# Mutations at the interface of an antibody Fv with an actinomycete glutaredoxin domain

The target is a glutaredoxin domain-containing protein from Actinomycetes, and the binder is an antibody Fv.

Target sequence: MNAPLVEVFWRPGCPFCLRLRVALALRGVRATWRNVWDDPEASVFVRTHNQGNETVPTVRIGATVLTNPSAGVVGSLLRRSPGR

Starting design: VH: DVQLQESGPSLVKPSQTLSLTCSVTGDSIADKPWSWIRKFPGNRLEYMGYVSYGGRTNYNPSLKSRISITRDTSKNQYYLDLNSVTTEDTATYYCANDPPAYWGQGTLVTVSA VL: DIVLTQSPATLSVTPGNSVSLSCRASQSVNFRLHWYQQKSHESPRLLIKYIKERASGIPSRFSGSGSGTDFTLSINSVETEDFGMYFCQQLYNLPLTFGGGTKLEIK

Predicted complex (target, then binder):
């Protein structure tokens, strides 16, 4: 019933971000979308995990961080259930 | 229109915990970051920290051991607790969205014996 | 922490004249620099976002410029309601930090 928090780090004008948004919506995956241009925590997080680069889309699910993942990879992680 | 309002005591004794509430109207706090900022005598502003998505927090390292920012999304409120205060903590405390654009009116908290 | 140094500390001006306020960062803040106005007994008001983008409702006499570490807030033809404190803020690294402020006062 309760799905883990899915955070997607994005920026305006990012075509990969738009593609991921559509693909996640088609899979019924709810996510919190954080614009790295307007969100200092999001920007610092992404830069820390991408060797200083503000690379988007980046997805965080719990302790897992994925740079530019497909929606399929995101869906697979959500099916694994936390703690397994 | 988004409005923020600070509430809490105006006088706190040294070594006690300063506890403030920010009530937010006109927007939900659940899916956005919300911050506390204080202004010292002499007009110096200090960003204290925020509570954000999923209850995630980040605190100014200068306050890390003493500060806690929490929220109650059902009341649309978020809170500041600052432990072990001294007279150096006397300031006007503001709540704001993050990055700050909409600010509360501010509440002066005096720390005095 | 990124230190923002504002100068001058106080700027006295006759209404109708133009002024420039300086903000200097201890390291690059990219484009992530905001300006705030705070009048006596009021809360801070966002004036300029991201170096040069005026916030909603801000008169066109306010403008921002600069890059990297050196930033300027300009006020053309200062009006009496413009007197008060002005702060810059960086949003590039945590913790977010503010400059020490410039007081704009009537000459």
């Amino acid at each position: 019933m309760n799905a883990p928090l899915v955070e997607v780090f994005w920026r305006p004008g990012c075509p990969f971000c738009l593609r991921l948004r559509v693909a996640l919506a088609l899979r019924g995956v709810r996510a919190t979308w954080r614009n790295v241009w307007d969100d200092p925590e999001a920007s610092v997080f992404v830069r820390t995990h991408n060797q200083g680069n503000e690379t988007v889309p980046t997805v965080r699910i719990g302790a897992t961080v994925l740079t530019n993942p497909s929606a399929g990879v995101v869906g697979s992680l959500l099916r694994r259930s936390p703690g397994r | 229109d988004v409005q923020l309002q600070e509430s809490g005591p105006s006088l706190v004794k040294p070594s006690q915990t300063l506890s403030l509430t920010c009530s937010v109207t006109g927007d939900s706090i659940a899916d956005k970051p919300w911050s506390w900022i204080r202004k010292f005598p002499g007009n110096r502003l200090e960003y204290m920290g925020y509570v954000s998505y999923g209850g995630r927090t980040n605190y100014n390292p200068s306050l890390k051991s003493r500060i806690s920012i929490t929220r109650d999304t059902s009341k649309n409120q978020y809170y500041l607790d600052l432990n072990s205060v001294t007279t150096e903590d006397t300031a006007t405390y503001y709540c704001a969205n993050d990055p700050p654009a909409y600010w509360g009116q501010g509440t002066l908290v005096t720390v005095s014996a | 922490d990124i230190v923002l140094t504002q100068s001058p500390a106080t700027l006295s001006v006759t209404p109708g004249n133009s002024v420039s306020l300086s903000c200097r960062a201890s390291q690059s803040v990219n484009f992530r620099l905001h300006w705030y106005q705070q009048k006596s007994h009021e809360s801070p008001r966002l004036l300029i976002k991201y170096i040069k983008e005026r916030a909603s409702g801000i008169p066109s006499r306010f403008s921002g410029s600069g890059s990297g570490t050196d930033f300027t807030l300009s006020i053309n033809s200062v009006e009496t309601e413009d007197f008060g404190m002005y702060f810059c803020q960086q949003l590039y690294n945590l913790p977010l930090t503010f400059g020490g402020g410039t007081k704009l006062e009537i000459k």

The site comprises target loop residues V36, W37, D38, D39 and E54, helix residues P40, E41, S43, V44 and R47, and strand residues E7, T32, R34 and R60. Binder residues are prefixed HC (heavy chain) or LC (light chain) and numbered sequentially along each chain; unprefixed residues are the target's. All structures and outcomes come from a prediction model, and real binding may differ. Each candidate is built on, and compared with, the best design so far, called the incumbent.

## The flanks and center of the site

Candidate 1 is LC R32S/Y92A. LC R32 hydrogen-bonds to S43 and the V36 backbone and forms a salt bridge with E54; LC Y92 lies against R47 and hydrogen-bonds to it through the backbone. The variant's predicted grip is far looser than before. No reliable complex emerges, plausibly because the small replacements cannot reach those partners.

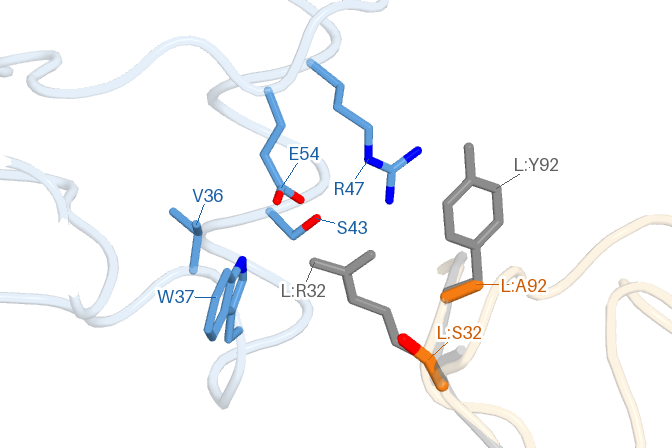
LC R32S/Y92A overlaid on the earlier pose near V36, R47 and E54, with old side chains gray, new ones orange and target residues blue. These views use one predicted model apiece and draw its polar contacts as dashes; the description keeps to bonds found in a majority of the models.

Candidate 2, HC R56Y/LC R32L, again replaces the LC arginine, along with an HC arginine that pairs with E7 and rests against the like-charged R60. According to the prediction, it binds far worse than the incumbent. Its placement is uncertain, and lost charge pairing on either chain could be responsible.

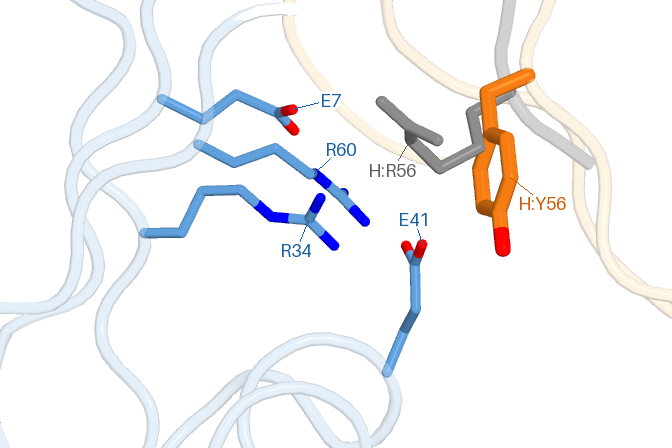
HC R56Y overlaid on the earlier pose near E7, E41 and R60.

Candidate 3 is HC P33I/D98I. The proline has no consistent target contact, and the aspartate only grazes P40. Versus the incumbent, it is predicted to bind better and takes its place. HC I33 packs against D39 and HC I98 against P40. LC R32 gains W37 contact but loses its S43 bond, while LC L91 reaches D38 and LC L94 reaches P40. Removing a carboxylate near an acidic loop and covering the proline ring may both help.

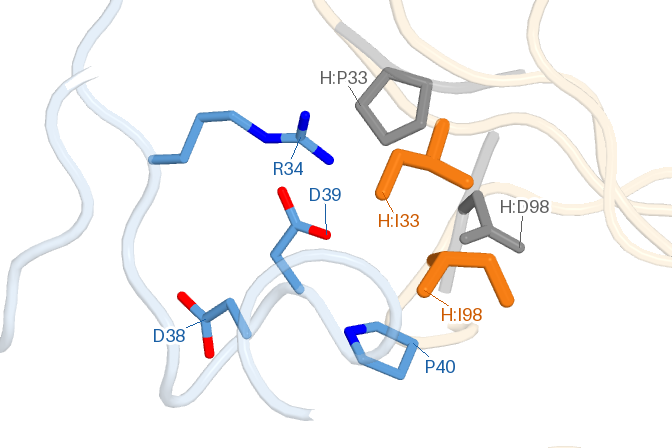
HC P33I/D98I with D38, D39 and P40.

## The helix and adjoining strand

Candidate 4, LC Y92E/L94Y, changes residues resting on R47 and P40, respectively. The pair is predicted to be unfavorable for binding. Both replacements merely brush P40, and the hydrogen bond from LC N93 to R47 disappears. The glutamate forms no salt bridge with R47, so packing seems to be surrendered for little return.

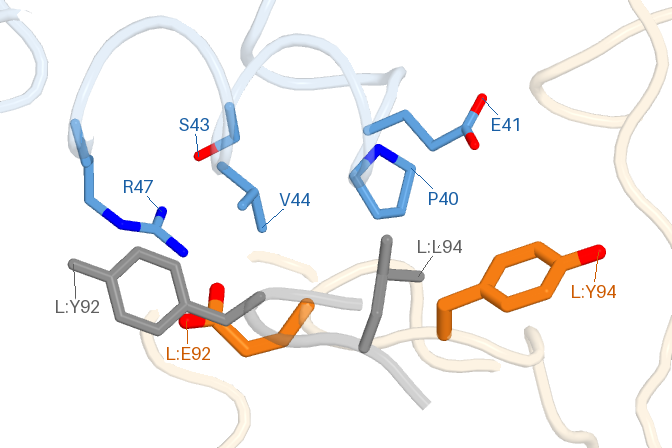
LC Y92E/L94Y with P40, V44 and R47.

Candidate 5 is HC Y50D/LC L91E. The tyrosine lies against E41, and the leucine against D38 and P40. The variant is dropped, with far weaker predicted binding. The model cannot place it reliably, probably because the new carboxylates face an already acidic surface.

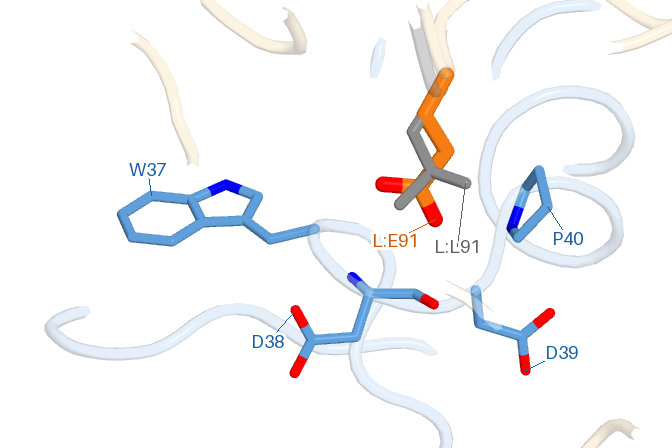
LC L91E overlaid on the earlier pose near D38, D39 and P40.

Candidate 6, HC Y53D/LC Y92E, replaces tyrosines covering T32 and R47. With these mutations, computed binding falls far below the incumbent's. The acids hardly reach those residues, and new hydrogen bonds elsewhere, to E41 and the W37 backbone, do not compensate. Aromatic surface appears more useful here than negative charge, despite nearby target arginines.

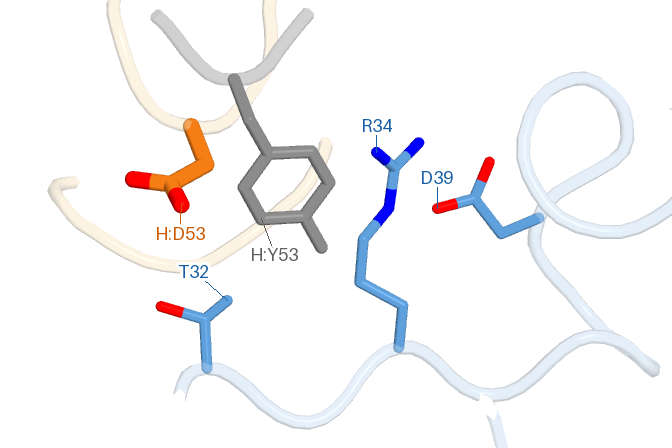
HC Y53D with T32, R34 and D39.

Candidate 7 is HC Y50R/S52Y. HC Y50 packs against E41, which also accepts a hydrogen bond from HC S52. The modelled grip is looser than before. HC Y52 keeps that bond and adds packing, but HC R50 only skims P40 without pairing with E41, and HC I33 leaves D39. Crowding is a possible cause.

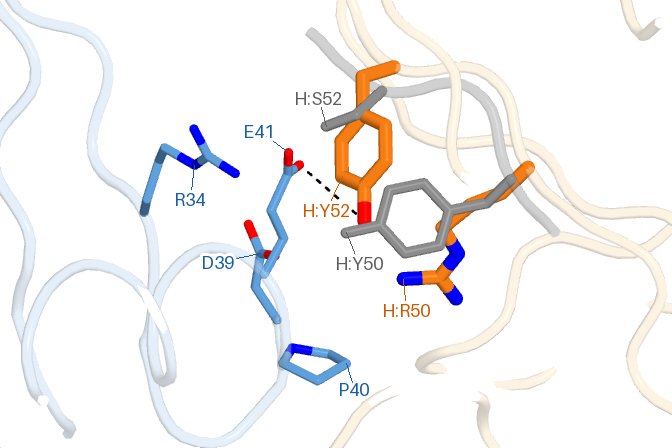
HC Y50R/S52Y with D39, P40 and E41.

Candidate 8, HC I33L/LC L94Y, alters residues touching D39 and P40, respectively. The model has it binding worse than the incumbent. HC L33 retains D39, while LC Y94 covers P40 and V44 and hydrogen-bonds to the E41 backbone. These richer contacts do not explain the decline.

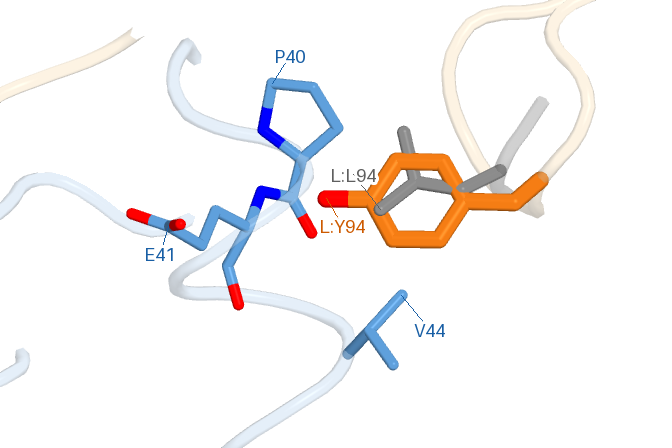
LC L94Y with P40, E41 and V44.

Candidate 9 is HC I98G/LC N93D. The isoleucine covers P40, and the asparagine hydrogen-bonds to R47. Relative to the incumbent, weaker binding is expected. LC D93 gains a salt bridge with R47, but HC G98 makes no lasting contact, and LC Y50 loses a hydrogen bond to D38. Uncovering P40 may cost more than the charge pair returns.

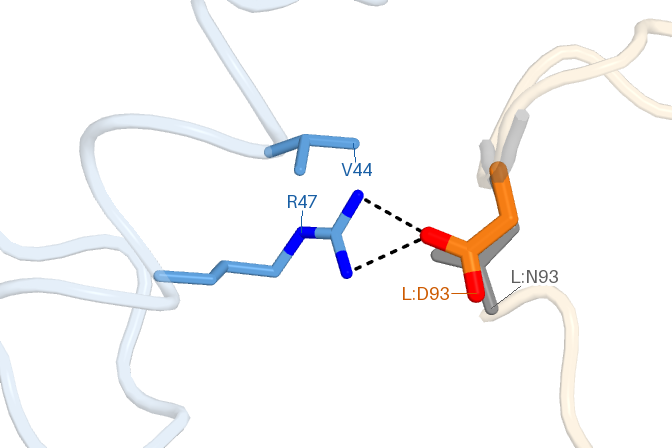
LC N93D with V44 and R47.

Candidate 10, HC P99E/LC L94M, replaces a proline against D38 and the leucine against P40. The combination is computed to be unfavorable for binding. The Fv adopts a different pose, with HC E99 on P40 and LC M94 on V44. Repulsion from D38, or loss of proline's rigidity, could drive the move.

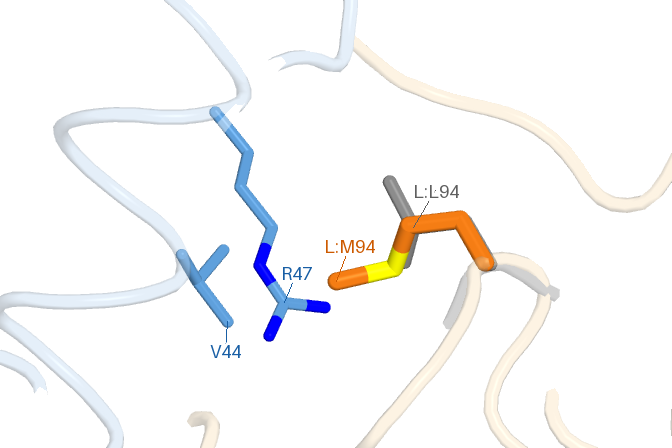
LC L94M with V44 and R47, the old binder overlaid on the new pose.

## The acidic loop and the edges of the site

Candidate 11 is HC I98K/LC Y50N. The isoleucine sits on P40; the tyrosine packs against W37 and hydrogen-bonds to D38. Predicted binding is weaker, and the variant is discarded. HC K98 only grazes D39 and P40, LC N50 scarcely reaches W37, and LC L91 loses D38. Positive charge near the loop seems a poor substitute for close packing.

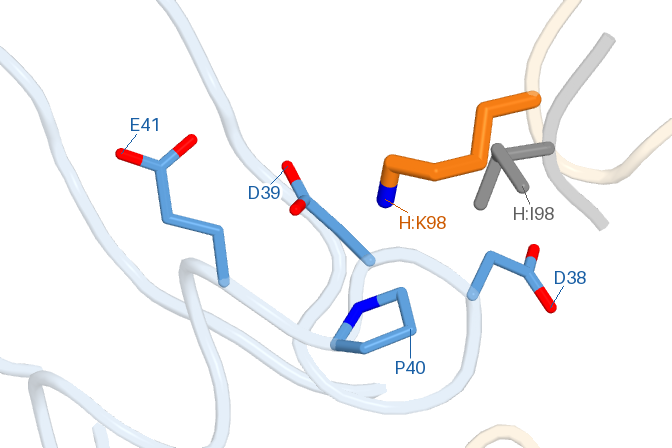
HC I98K with D38, D39 and P40.

Candidate 12 is HC R56Q/LC Y92K. In the incumbent, HC R56 pairs with E7 and E41, close to R34 and R60, and LC Y92 rests on R47. These mutations bring modelled binding down. The pose shifts, and HC Q56 contacts H49 instead. LC K92 keeps the backbone bond to R47 without the packing, while LC N93 loses R47 and LC L96 loses P40. The lost salt bridges may have helped orient the Fv.

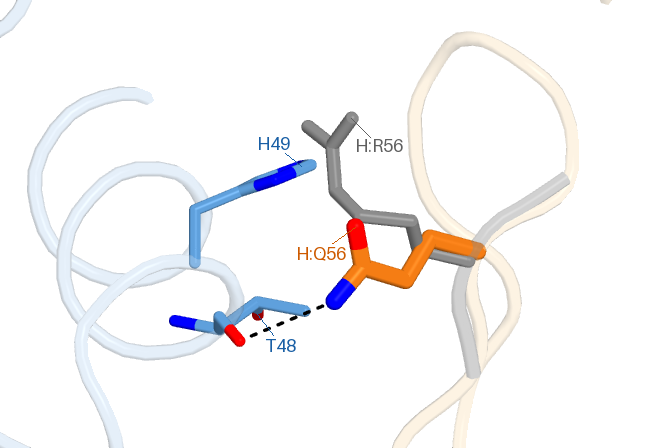
HC R56Q with T48 and H49, the old binder overlaid on the new pose.

Candidate 13, HC R56K/LC R32T, changes the arginine paired with E7 and E41 and the one spanning V36, W37 and E54. The expected grip is far looser than before. No dependable pose results. Every candidate replacing LC R32 fares this way, suggesting an anchoring role, although each carries a second mutation.

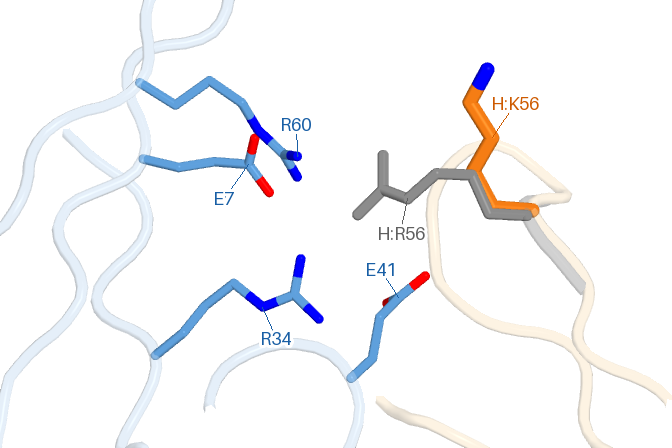
HC R56K overlaid on the earlier pose near E7, R34, E41 and R60.

Candidate 14 is HC P100L/LC Y50R. The proline has no persistent target contact, while the tyrosine engages W37 and D38. According to the prediction, the variant binds better, and it becomes the incumbent. LC R50 retains W37 packing and forms a salt bridge with D38. HC Y50 gains a hydrogen bond to E41, and HC I33 loosens from D39. The charge pair may help, as may an indirect effect of HC L100, which stays clear of the target.

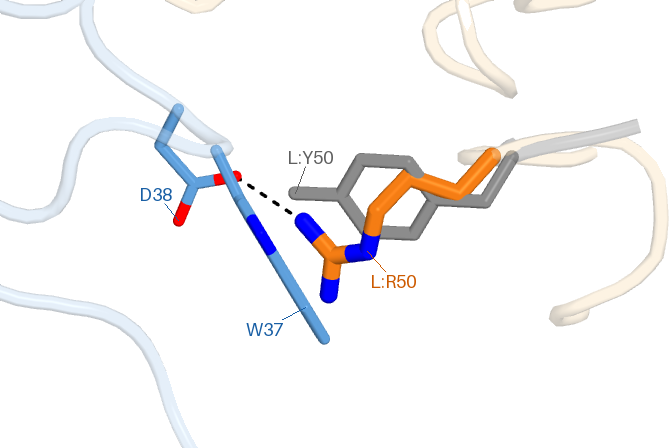
LC Y50R with W37 and D38.

Candidate 15, LC R50M/N93F, replaces that new arginine and the asparagine bonded to R47. Versus the incumbent, it is computed to bind better and is carried forward. LC M50 keeps W37 packing without the salt bridge, and LC F93 only brushes R47. The contacts do not explain the gain, although burying fewer polar groups might cost less in desolvation. The D38 salt bridge appears dispensable.

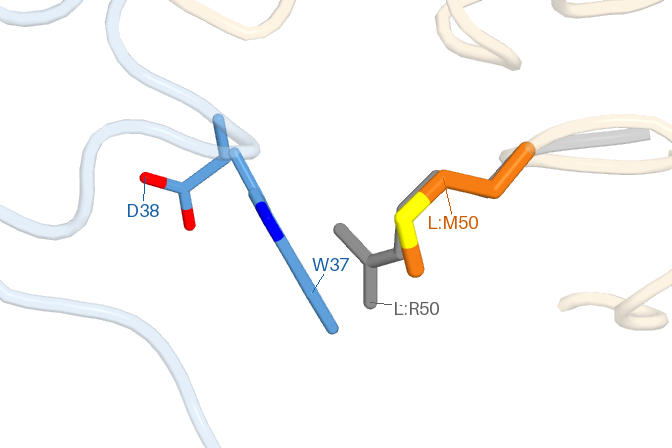
LC R50M with W37 and D38.

## Around the helix and its neighboring residues

Candidate 16 is HC I33M/LC L96I. HC I33 now lightly touches R34, D39 and E41, and LC L96 packs against P40. The pair is predicted to be about neutral for binding, so the incumbent stays. HC M33 settles against D39 and E41 while LC I96 draws back from P40, changes that may offset each other.

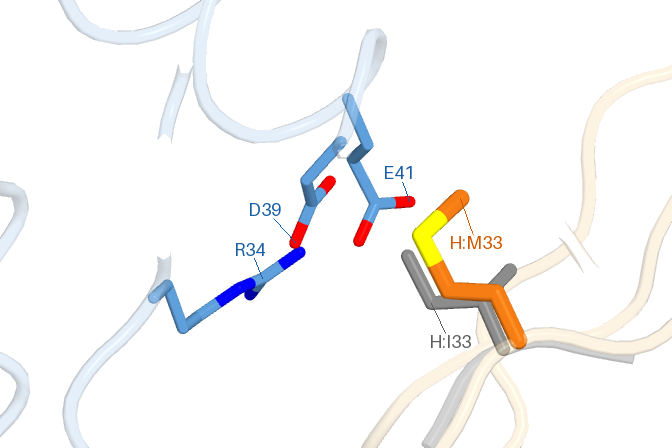
HC I33M with R34, D39 and E41.

Candidate 17, HC I98D/LC F93N, restores starting residues in place of the isoleucine on P40 and the phenylalanine grazing R47. The variant is dropped for weaker predicted binding. LC N93 regains its R47 bond, but HC D98 makes no stable contact, HC P99 leaves D38, and HC R56 loses its E41 salt bridge. As with glycine and lysine at HC 98, reduced coverage of P40 is a plausible contributor.

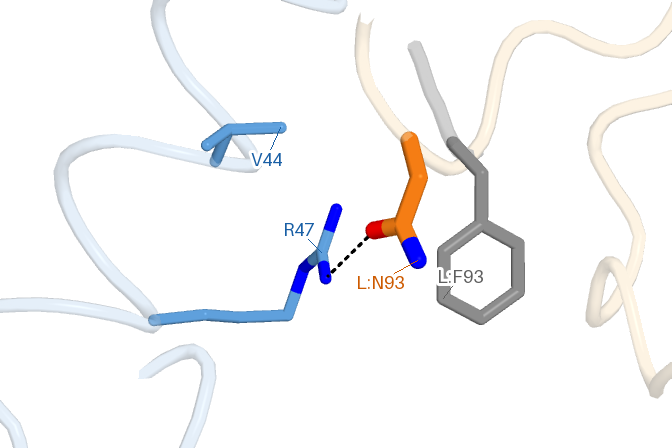
LC F93N with V44 and R47.

Candidate 18 is HC R56K/LC N30R. HC R56 pairs with E41, and LC N30 barely meets E54. With these mutations, predicted binding drops far below the incumbent's. HC K56 only skims E41, and LC R30 finds no consistent partner. Arginine's reach and broad guanidinium group may matter at HC 56 beyond charge alone.

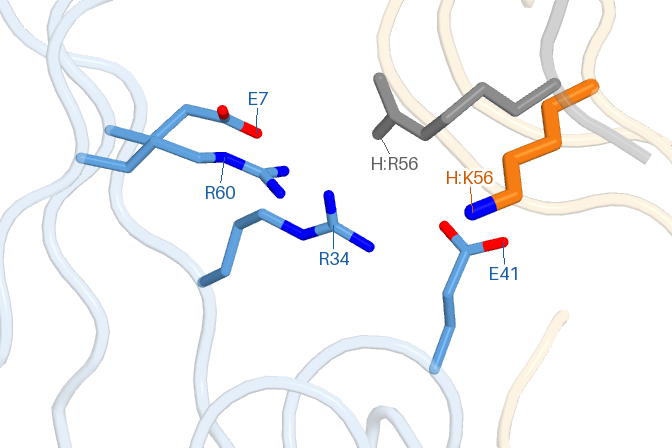
HC R56K with E7, R34, E41 and R60.

## What the target favors

The best design is candidate 15, carrying HC P33I/D98I/P100L and LC Y50M/N93F. It has a confidently modelled interface and is predicted to bind far better than the start.

Final design: VH: DVQLQESGPSLVKPSQTLSLTCSVTGDSIADKIWSWIRKFPGNRLEYMGYVSYGGRTNYNPSLKSRISITRDTSKNQYYLDLNSVTTEDTATYYCANIPLAYWGQGTLVTVSA VL: DIVLTQSPATLSVTPGNSVSLSCRASQSVNFRLHWYQQKSHESPRLLIKMIKERASGIPSRFSGSGSGTDFTLSINSVETEDFGMYFCQQLYFLPLTFGGGTKLEIK

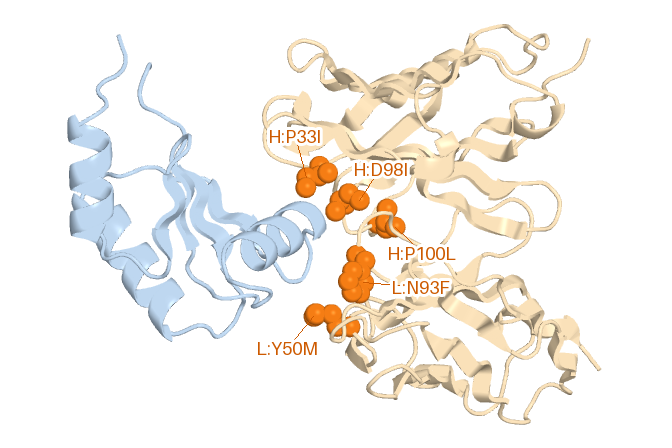
The final complex, with the target pale blue, the binder pale orange and side chains that differ from the start as orange spheres.

Because mutations come in pairs, individual preferences remain inferences. The predictions favor an aliphatic cradle for target P40, formed by HC I98 and LC L91, L94 and L96, with HC P99 against D38. Target W37 suits large side chains that can lie against its ring, here LC F31, R32 and M50.

Around this core, the predictions favor arginine at LC 32, reaching E54 and the V36 backbone, and at HC 56, pairing with E41. HC Y50 and S52 supply hydrogen bonds to E41, while HC Y53 and LC Y92 offer aromatic surfaces to R34 and R47. HC 33 accommodates isoleucine or methionine, and LC 93 needs no hydrogen bond to R47.

The predictions argue against acids facing the D38–E41 stretch, replacement of either key arginine, and trading packed aromatic or aliphatic side chains for small or acidic ones. An added salt bridge or hydrogen bond does not by itself signal better predicted binding.